The target is a DUF669 domain-containing protein from an Armatimonadota bacterium, and the sequence used here may cover just one domain of it.

Target sequence: MAMILTIQSTEPLPTGEYRVKLVELTTVDGKYGEQLRWKLEVAQGEYAGRTLTAFCSPSGNPASKCVRWVSALIGRPLQAGEQVDLATLVGKEARAVVIVKATPEGREVNSVQELLPLRPRPAREDATLLDD

The starting design is a 93-residue minibinder: SEEAAERAAELLDIVQDAADYSFQTPGRPEEEPEEPSAEEVVSILMRNGMTPEEFKEFLRRLPERPMREIARVAIRRYGGDYRRVYEELLRER

A model of the two together, with the target as the first chain:
């Protein structure tokens, strides 16, 4: 039986936009109060399967990061007074804007700057093509 | 006032949403937020136009230790009115 050690990559994802899936959304205690922890998984491409972690306040304020990220995963703006069961968001996808930042200690890490809704599928163009 | 309390909640959102880095250490349970220091919090609050009344309401929403840390920084940097509202808050608690 072979004993194989695979050396894992510690390099951050290159700065760019990635299609991601929400795999976990949990509450955590932060220094200034409760936060939501978002675990995202790159869904396609060269870096599929890589994970990213981000945080926000658990805020219902329309301008908040939380509301913007929920809206991105659902794919539409949210209405005043609307209630969302956050558990239903697991499995939904969005476009993540990801950058590389240095920690104060000089290590490079990823930072998820924003989530955006998936782009609309383009209209079918082949239905209007003429072979003649 | 109610307006100051609503603004304080918005300011707390801004501070919490400034958690910016993901420190993923392999095999560690903590994927804790990289949260702003008390110095950075005060800078964020002042960039967002916080008033002394709003500061009092902002501090009211915090656990005691970060409340004291943030108050000390704000009082050191800006003095007078921030010291007064902090002292008022302490007397009410």
């Amino acid at each position: 039986m072979a004993m194989i050690l695979t050396i894992q990559s510690t390099e951050p994802l290159p700065t760019g936009e990635y299609r991601v899936k929400l795999v976990e959304l949990t509450t955590v205690d932060g220094k200034y109060g409760e936060q939501l922890r978002w675990k995202l998984e790159v869904a396609q491409g060269e870096y599929a399967g890589r994970t990213l972690t981000a945080f926000c306040s658990p805020s219902g304020n329309p301008a908040s990061k939380c509301v913007r990220w929920v809206s991105a995963l659902i794919g539409r703006p949210l209405q005043a007074g609307e209630q969302v069961d956050l558990a239903t968001l697991v499995g939904k996808e969005a476009r993540a804007v990801v950058i590389v930042k240095a920690t104060p200690e000089g290590r490079e890490v990823n930072s998820v700057q924003e989530l955006l809704p998936l782009r609309p599928r383009p209209a079918r163009e082949d239905a209007t093509l003429l072979d003649d | 006032s109610e307006e100051a309390a609503e603004r304080a909640a918005e300011l707390l959102d801004i501070v919490q949403d400034a958690a910016d880095y993901s420190f993923q250490t392999p095999g560690r349970p903590e994927e804790e937020p990289e949260e702003p220091s008390a110095e950075e919090v005060v800078s964020i609050l002042m960039r967002n136009g916080m008033t002394p009344e709003e500061f009092k309401e902002f501090l009211r929403r915090l656990p005691e230790r970060p409340m004291r840390e943030i108050a000390r920084v704000a009082i050191r940097r800006y003095g007078g009115d921030y010291r007064r509202v902090y002292e008022e808050l302490l007397r009410e608690r």

The site on the target includes a loop bearing Lys31 and Tyr32, a second loop around Ser57 and Ser59, a helical Lys65, and strands presenting Gln35, Arg37, Lys39, Phe55, Lys101, Thr103, Arg107, Val109 and Ser111. All structures and binding outcomes here are model predictions, not measurements. Every substitution is in the binder, and each variant is built on and compared with the working design, the best so far.

The first variant combines p.Asp13Glu, p.Glu32Arg and p.Pro66Val. Asp13, in the first helix, hydrogen-bonds to target Ser57 and Ser59; loop residue Glu32 grazes target Phe55; and Pro66, in the fourth helix, rests on target Tyr32. The predicted effect is to reduce binding. Glu13 keeps only the Ser59 bond, Arg32 bonds to the backbone of target Asp29, and Val66 meets target Lys31 and Tyr32. Binder Leu62 and Ile70 leave that tyrosine, and this thinner packing may contribute.

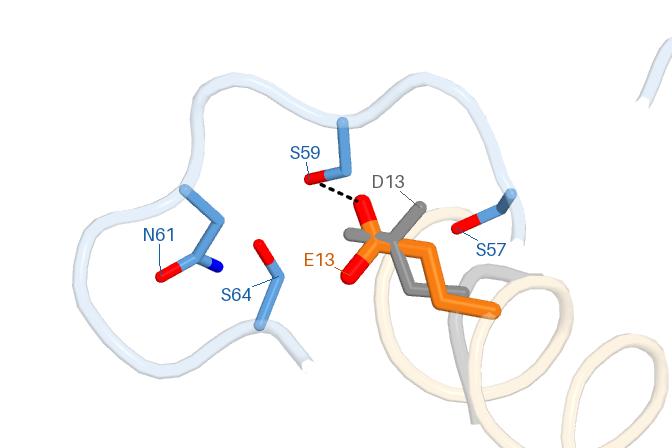
p.Asp13Glu beside target Ser57, Ser59, Asn61 and Ser64, with the old side chain gray, the new one orange and target residues blue. The close-ups each come from a single predicted structure, whose polar contacts are dashed; the discussion ignores those that don't recur across predictions.

Next come p.Asp20Gly, p.Glu32Tyr and p.Pro66Val. Asp20, in the loop after the first helix, forms a salt bridge with target Lys101 and a hydrogen bond with Ser111. The model suggests a far looser binder than the working design. Glycine has no side chain to make either link, the binder's new Tyr32 scarcely reaches the target, and Ile70 again leaves target Tyr32. Losing the carboxylate is a plausible cost.

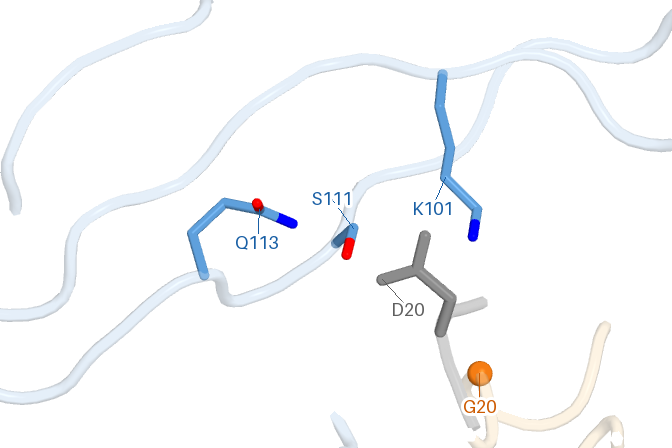
p.Asp20Gly with target Lys101, Ser111 and Gln113.

With p.Pro33Glu and p.Glu69Ala, the variant replaces a loop proline lying against target Gln35 and Phe55, and a fourth-helix glutamate paired with target Lys31. Predicted binding goes down sharply. The model cannot place the binder reliably, so new contacts are unknown. Either losing the rigid, nonpolar ring or losing the salt bridge could matter.

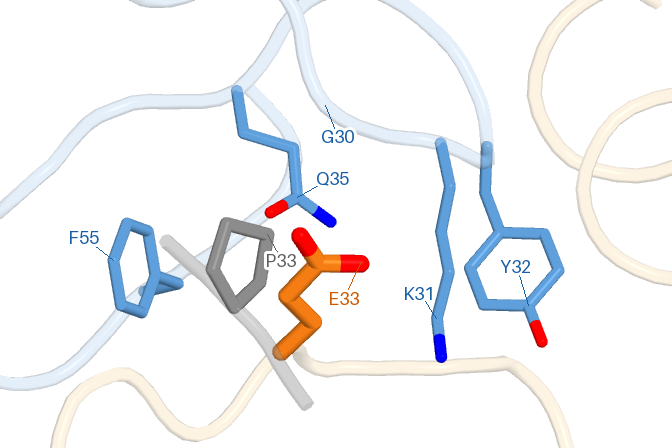
p.Pro33Glu with target Tyr32, Gln35 and Phe55.

Another variant pairs p.Asp17Gln with p.Ser22Gln. Asp17, in the first helix, lies against target Cys56 and Lys65 and hydrogen-bonds to Ser57 and the nearby backbone. Loop residue Ser22 only brushes target Thr53, Val109 and Asn110. The prediction places the pair far below the working design. No dependable pose emerges; a longer, neutral glutamine may fit poorly into Asp17's close polar network.

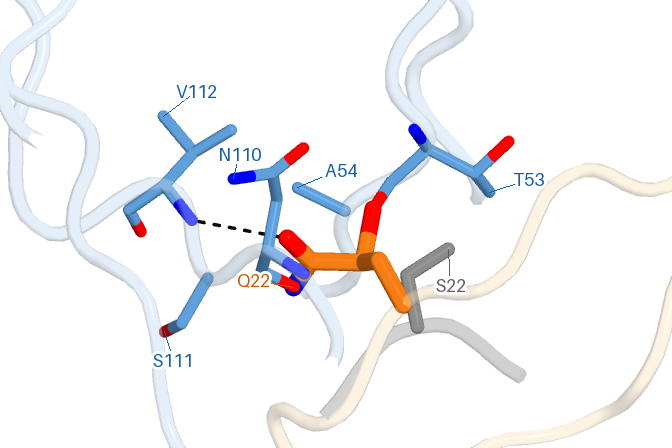
p.Ser22Gln with target Thr53, Asn110 and Ser111.

The substitutions p.Gln16Leu and p.Glu31Gln follow. Gln16, in the first helix, bonds to the backbone of target Glu34, bonds through its own backbone to Gln35, and touches Ser57. Loop residue Glu31 skims target Arg37, Lys39, Thr53 and Phe55. In their presence, modelled binding appears diminished. Leu16 adds packing on target Tyr32 but loses the Glu34 bond, and Gln31 stays peripheral. Position 16 may need a hydrogen-bond donor.

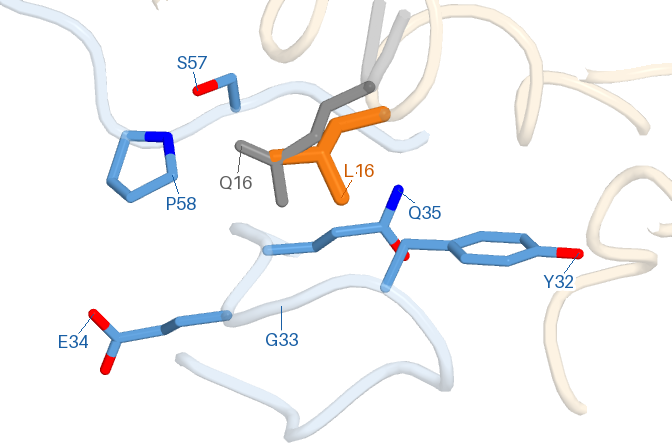
p.Gln16Leu with target Tyr32, Glu34, Gln35 and Ser57.

Here p.Asp20Gly and p.Pro66Val return by themselves, replacing the partner of target Lys101 and Ser111 and the proline on target Tyr32. This binder is expected to bind much less avidly than the working design. Asp20's links vanish, Ile70 loses its contact, and binder Arg28 comes near the like-charged target Arg107. The earlier drop thus does not require p.Glu32Tyr, though these two substitutions remain unseparated.

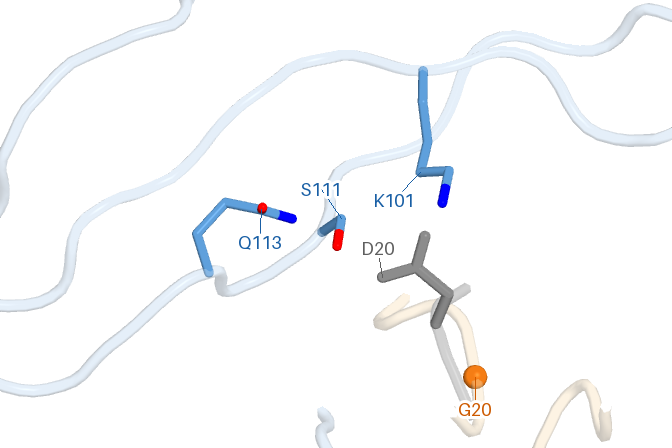
p.Asp20Gly near target Lys101, Ser111 and Gln113.

The next variant carries p.Leu12Ile, p.Tyr21Phe and p.Pro36Arg. Helical Leu12 grazes target Tyr32 and loop residue Tyr21 grazes Phe55, while Pro36, also in a loop, both packs against target Tyr32 and bonds to it through the backbone. Together they cut predicted binding heavily. Ile12 remains marginal, and Phe21 settles on target Thr103, Val109 and Ser111. Arg36 keeps the bond but not the packing, and the bonds from Gln16 to target Gln35 and Asp20 to target Ser111 disappear. These losses probably outweigh the new packing.

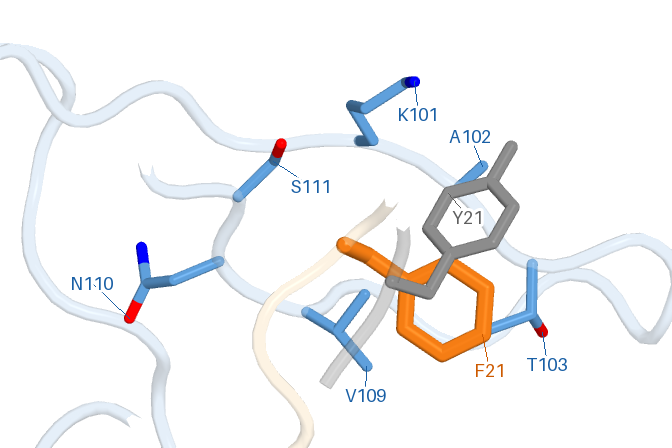
p.Tyr21Phe with target Thr103, Val109 and Ser111.

Both p.Leu12Ser and p.Asp13His fall in the first helix, at the leucine near target Tyr32 and the aspartate bonded to target Ser57 and Ser59. The computed result is a far looser binder. Ser12 makes little contact and His13 bonds only to Ser57. Binder Glu10 gains a bond to target Asn61, but Asp20 loses its salt bridge. The helix may sit differently, and serine also supports helices less well than leucine.

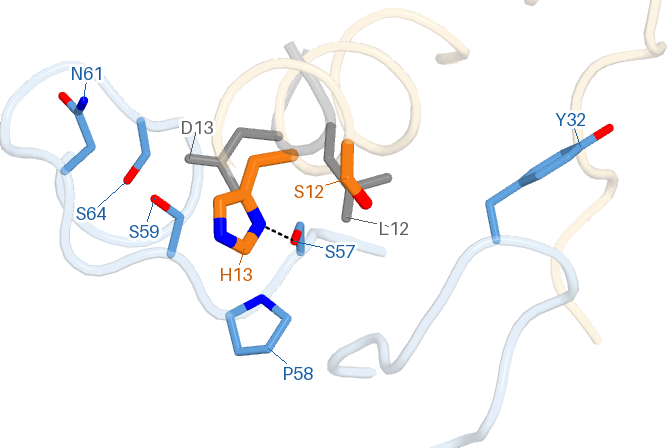
p.Asp13His and p.Leu12Ser with target Tyr32, Ser57 and Ser59.

In p.Glu30His and p.Glu32Gln, the residues replaced are loop glutamates that just reach target Arg37 and Phe55, respectively. Predicted binding stays about where it was. Both newcomers remain at the margin, while binder Glu31 gains a salt bridge with target Arg37 and Phe23 meets target Val109. Neither original charge seems essential.

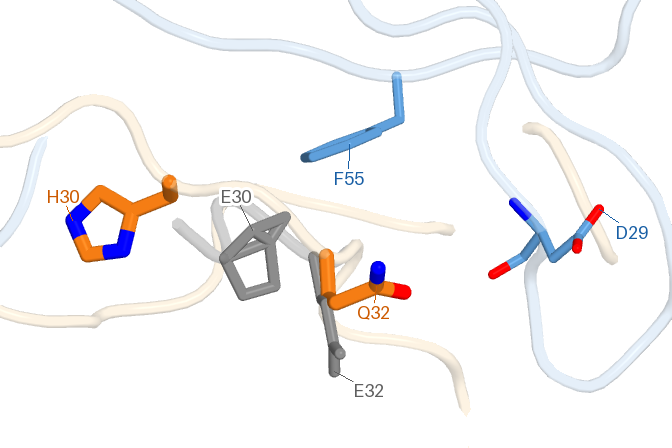
p.Glu30His and p.Glu32Gln with target Asp29 and Phe55, the old binder laid onto the new pose.

The same loop receives p.Glu32Trp and p.Glu35Asp. Glu32 has only its faint contact with target Phe55, whereas Glu35 lies along target Gly30, Lys31 and Tyr32 and bonds to the Lys31 backbone. The model ranks this variant far beneath the working design. Its placement is too uncertain to read contacts from. Aspartate may be too short to reach the backbone, although the bulky tryptophan could also interfere.

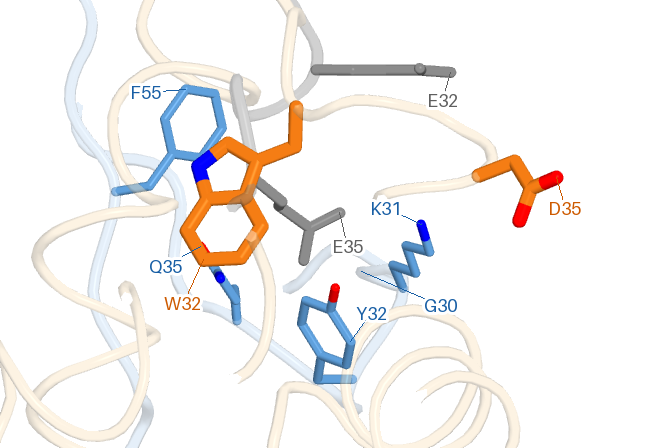
p.Glu35Asp and p.Glu32Trp with target Gly30, Lys31, Tyr32 and Phe55, the variant laid onto the earlier design's pose.

A further variant joins p.Leu12Phe, p.Asp20Asn and p.Glu31Leu, changing the light contacts at 12 and 31 along with the salt bridge to target Lys101. With these present, predicted binding appears greatly diminished. Phe12 now packs on target Tyr32, but binder Val15 no longer does, and Leu31 hardly touches the target. Asn20 bonds to the backbone of target Phe55 instead of Lys101 and Ser111. Asparagine has nearly aspartate's shape, which hints that the charge matters.

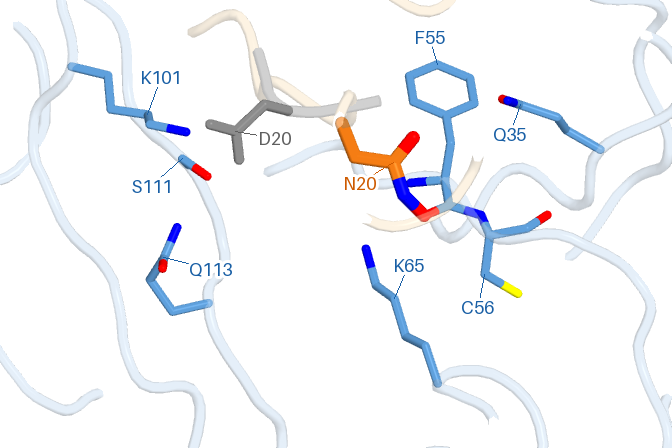
p.Asp20Asn with target Phe55, Lys101 and Ser111.

Then p.Pro33Val, p.Pro36Leu and p.Ala38Leu replace the proline on target Gln35 and Phe55, the proline on target Tyr32, and a second-helix alanine at that tyrosine's edge. By prediction, the variant should bind far less avidly. The model settles on no clear arrangement. All the new side chains are nonpolar, so the prolines may supply loop shape that hydrophobicity cannot replace, or Leu38 may crowd the site.

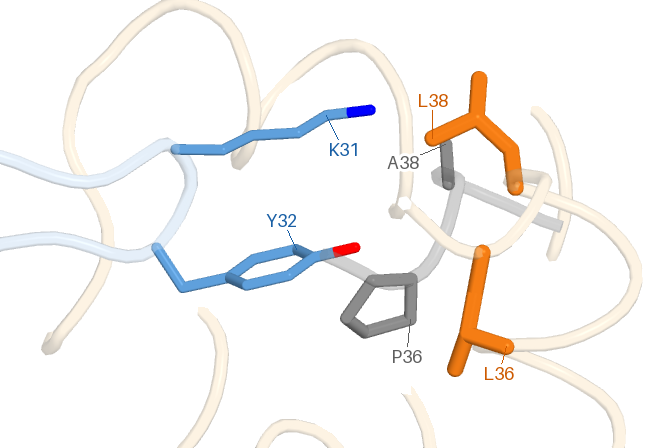
p.Pro36Leu and p.Ala38Leu with target Lys31 and Tyr32.

The pair p.Gln16Lys and p.Glu31Asn revisits the glutamine bonded to target Glu34 and Gln35 and the glutamate skimming target Arg37 and Lys39. What it does in the model is boost binding, and this variant becomes the working design. Lys16 keeps both bonds and adds packing on target Tyr32 and Gly33. Asn31 rests on target Arg37 and bonds to Lys39, while Asp17 gives up its bond to the target's Lys65 backbone. Lysine offers both a nonpolar stem and a donor tip, which may explain the contrast with leucine, but Asn31 could equally be responsible.

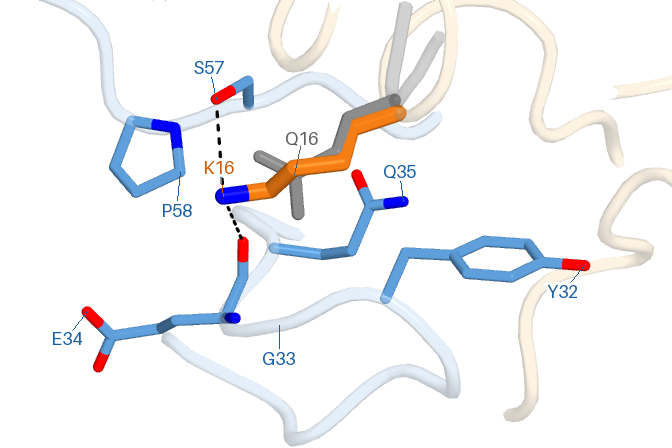
p.Gln16Lys with target Tyr32, Gly33, Glu34, Gln35 and Ser57.

On this background come p.Ser22Ile, p.Phe23Pro and p.Leu62Ile, all in loops. Ser22 and Phe23 have no consistent target contact here, while Leu62 lies against target Tyr32. The prediction is for much looser binding than the working design. No trustworthy pose is available to explain it. Branching near the backbone at 22 or 62, or the combination with proline, might distort a loop.

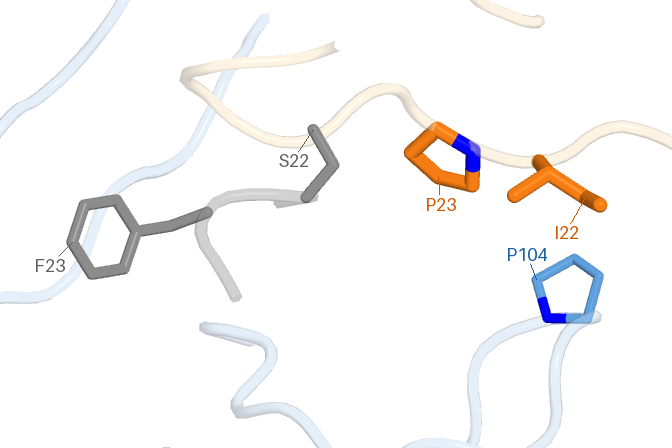
p.Ser22Ile and p.Phe23Pro near target Pro104, the variant laid onto the earlier design's pose.

The loop substitutions p.Gln24Glu and p.Glu32Phe replace a glutamine brushing target Thr10, Arg107 and Val109 and the glutamate brushing Phe55. Modelled binding goes down. Glu24 gains a hydrogen bond to target Thr53, and Phe32 stays at the fringe. The contacts do not account for the decline.

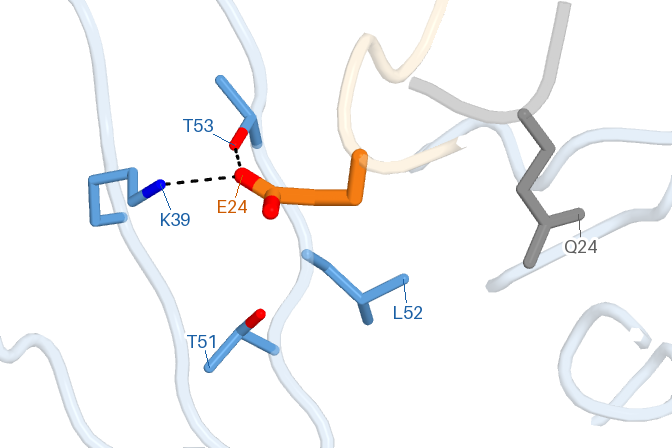
p.Gln24Glu with target Lys39 and Thr53, the old binder laid onto the new pose.

With p.Asp13Phe, p.Asp20Thr and p.Pro26Asp, the variant exchanges the aspartate on the target's Ser57 and Ser59, the aspartate on its Lys101 and Ser111, and a loop proline against its Arg107. The prediction puts it far below the working design. Phe13 packs on target Ser59, Asn61 and Ser64 without hydrogen bonds, Thr20 and Asp26 make only glancing contact, and Lys16 loses its bonds to target Glu34 and Gln35. So much lost polar pairing probably explains the fall.

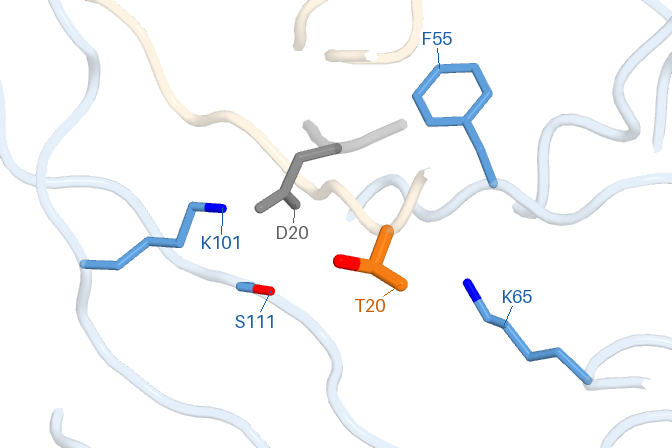
p.Asp20Thr with target Phe55, Lys65, Lys101 and Ser111.

The combination p.Phe23Pro, p.Gln24Glu and p.Glu30Ala alters loop positions that contribute little: Phe23 and Glu30 have no stable partner, and Gln24 only skirts target Thr10, Arg107 and Val109. In their presence, predicted binding appears enhanced, and the variant becomes the working design. Pro23 packs on target Thr103, Arg107 and Val109, Glu24 lightly touches Arg107, and Ala30 grazes Phe55, while Asp17 leaves target Cys56. Proline may hold the loop against the strands. Both Pro23 and Glu24 also occur in weaker-ranked variants, however, so context matters and no single substitution can take the credit.

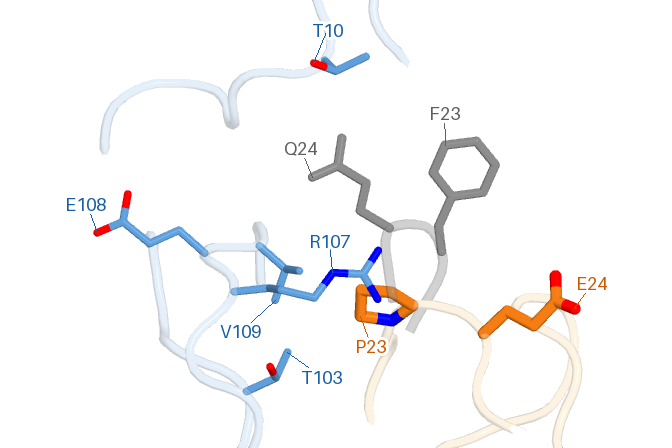
p.Phe23Pro and p.Gln24Glu with target Thr103, Arg107 and Val109.

This last variant is the best overall, carrying p.Gln16Lys, p.Phe23Pro, p.Gln24Glu, p.Glu30Ala and p.Glu31Asn. It is predicted to bind far better than the starting design, with a confidently modelled interface.

Final sequence: SEEAAERAAELLDIVKDAADYSPETPGRPANEPEEPSAEEVVSILMRNGMTPEEFKEFLRRLPERPMREIARVAIRRYGGDYRRVYEELLRER

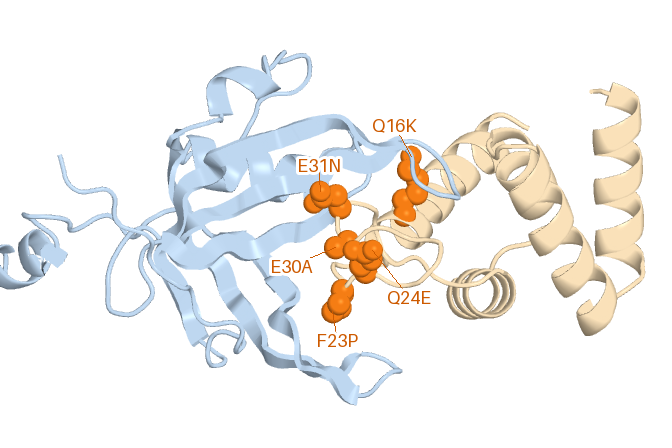
The whole final complex, with the target pale blue, the binder pale orange and side chains that differ from the start as orange spheres.

The predictions favor a binder that surrounds target Tyr32 with nonpolar surface from Val15, Pro36, Val41, Leu62, Pro66 and Ile70, while Glu35 reaches the neighboring target Lys31 backbone. They favor short carboxylates at 13 and 17 for the target's Ser57 loop, and at 20 for its Lys101 and Ser111. Position 16 does best with a long donor such as lysine, alongside a small amide at 31 facing target Arg37 and Lys39. Proline suits position 33 against target Phe55 and, in the final context, position 23 against target Thr103, Arg107 and Val109.

The predictions argue against removing the charge at 20, shortening Glu35, replacing the prolines at 33, 36 or 66, or trading interface hydrogen bonds for hydrophobic bulk. Aromatic residues at binder position 32 show no benefit. Because every variant combines substitutions, these preferences are inferences, firmest where they recur, as with Asp20.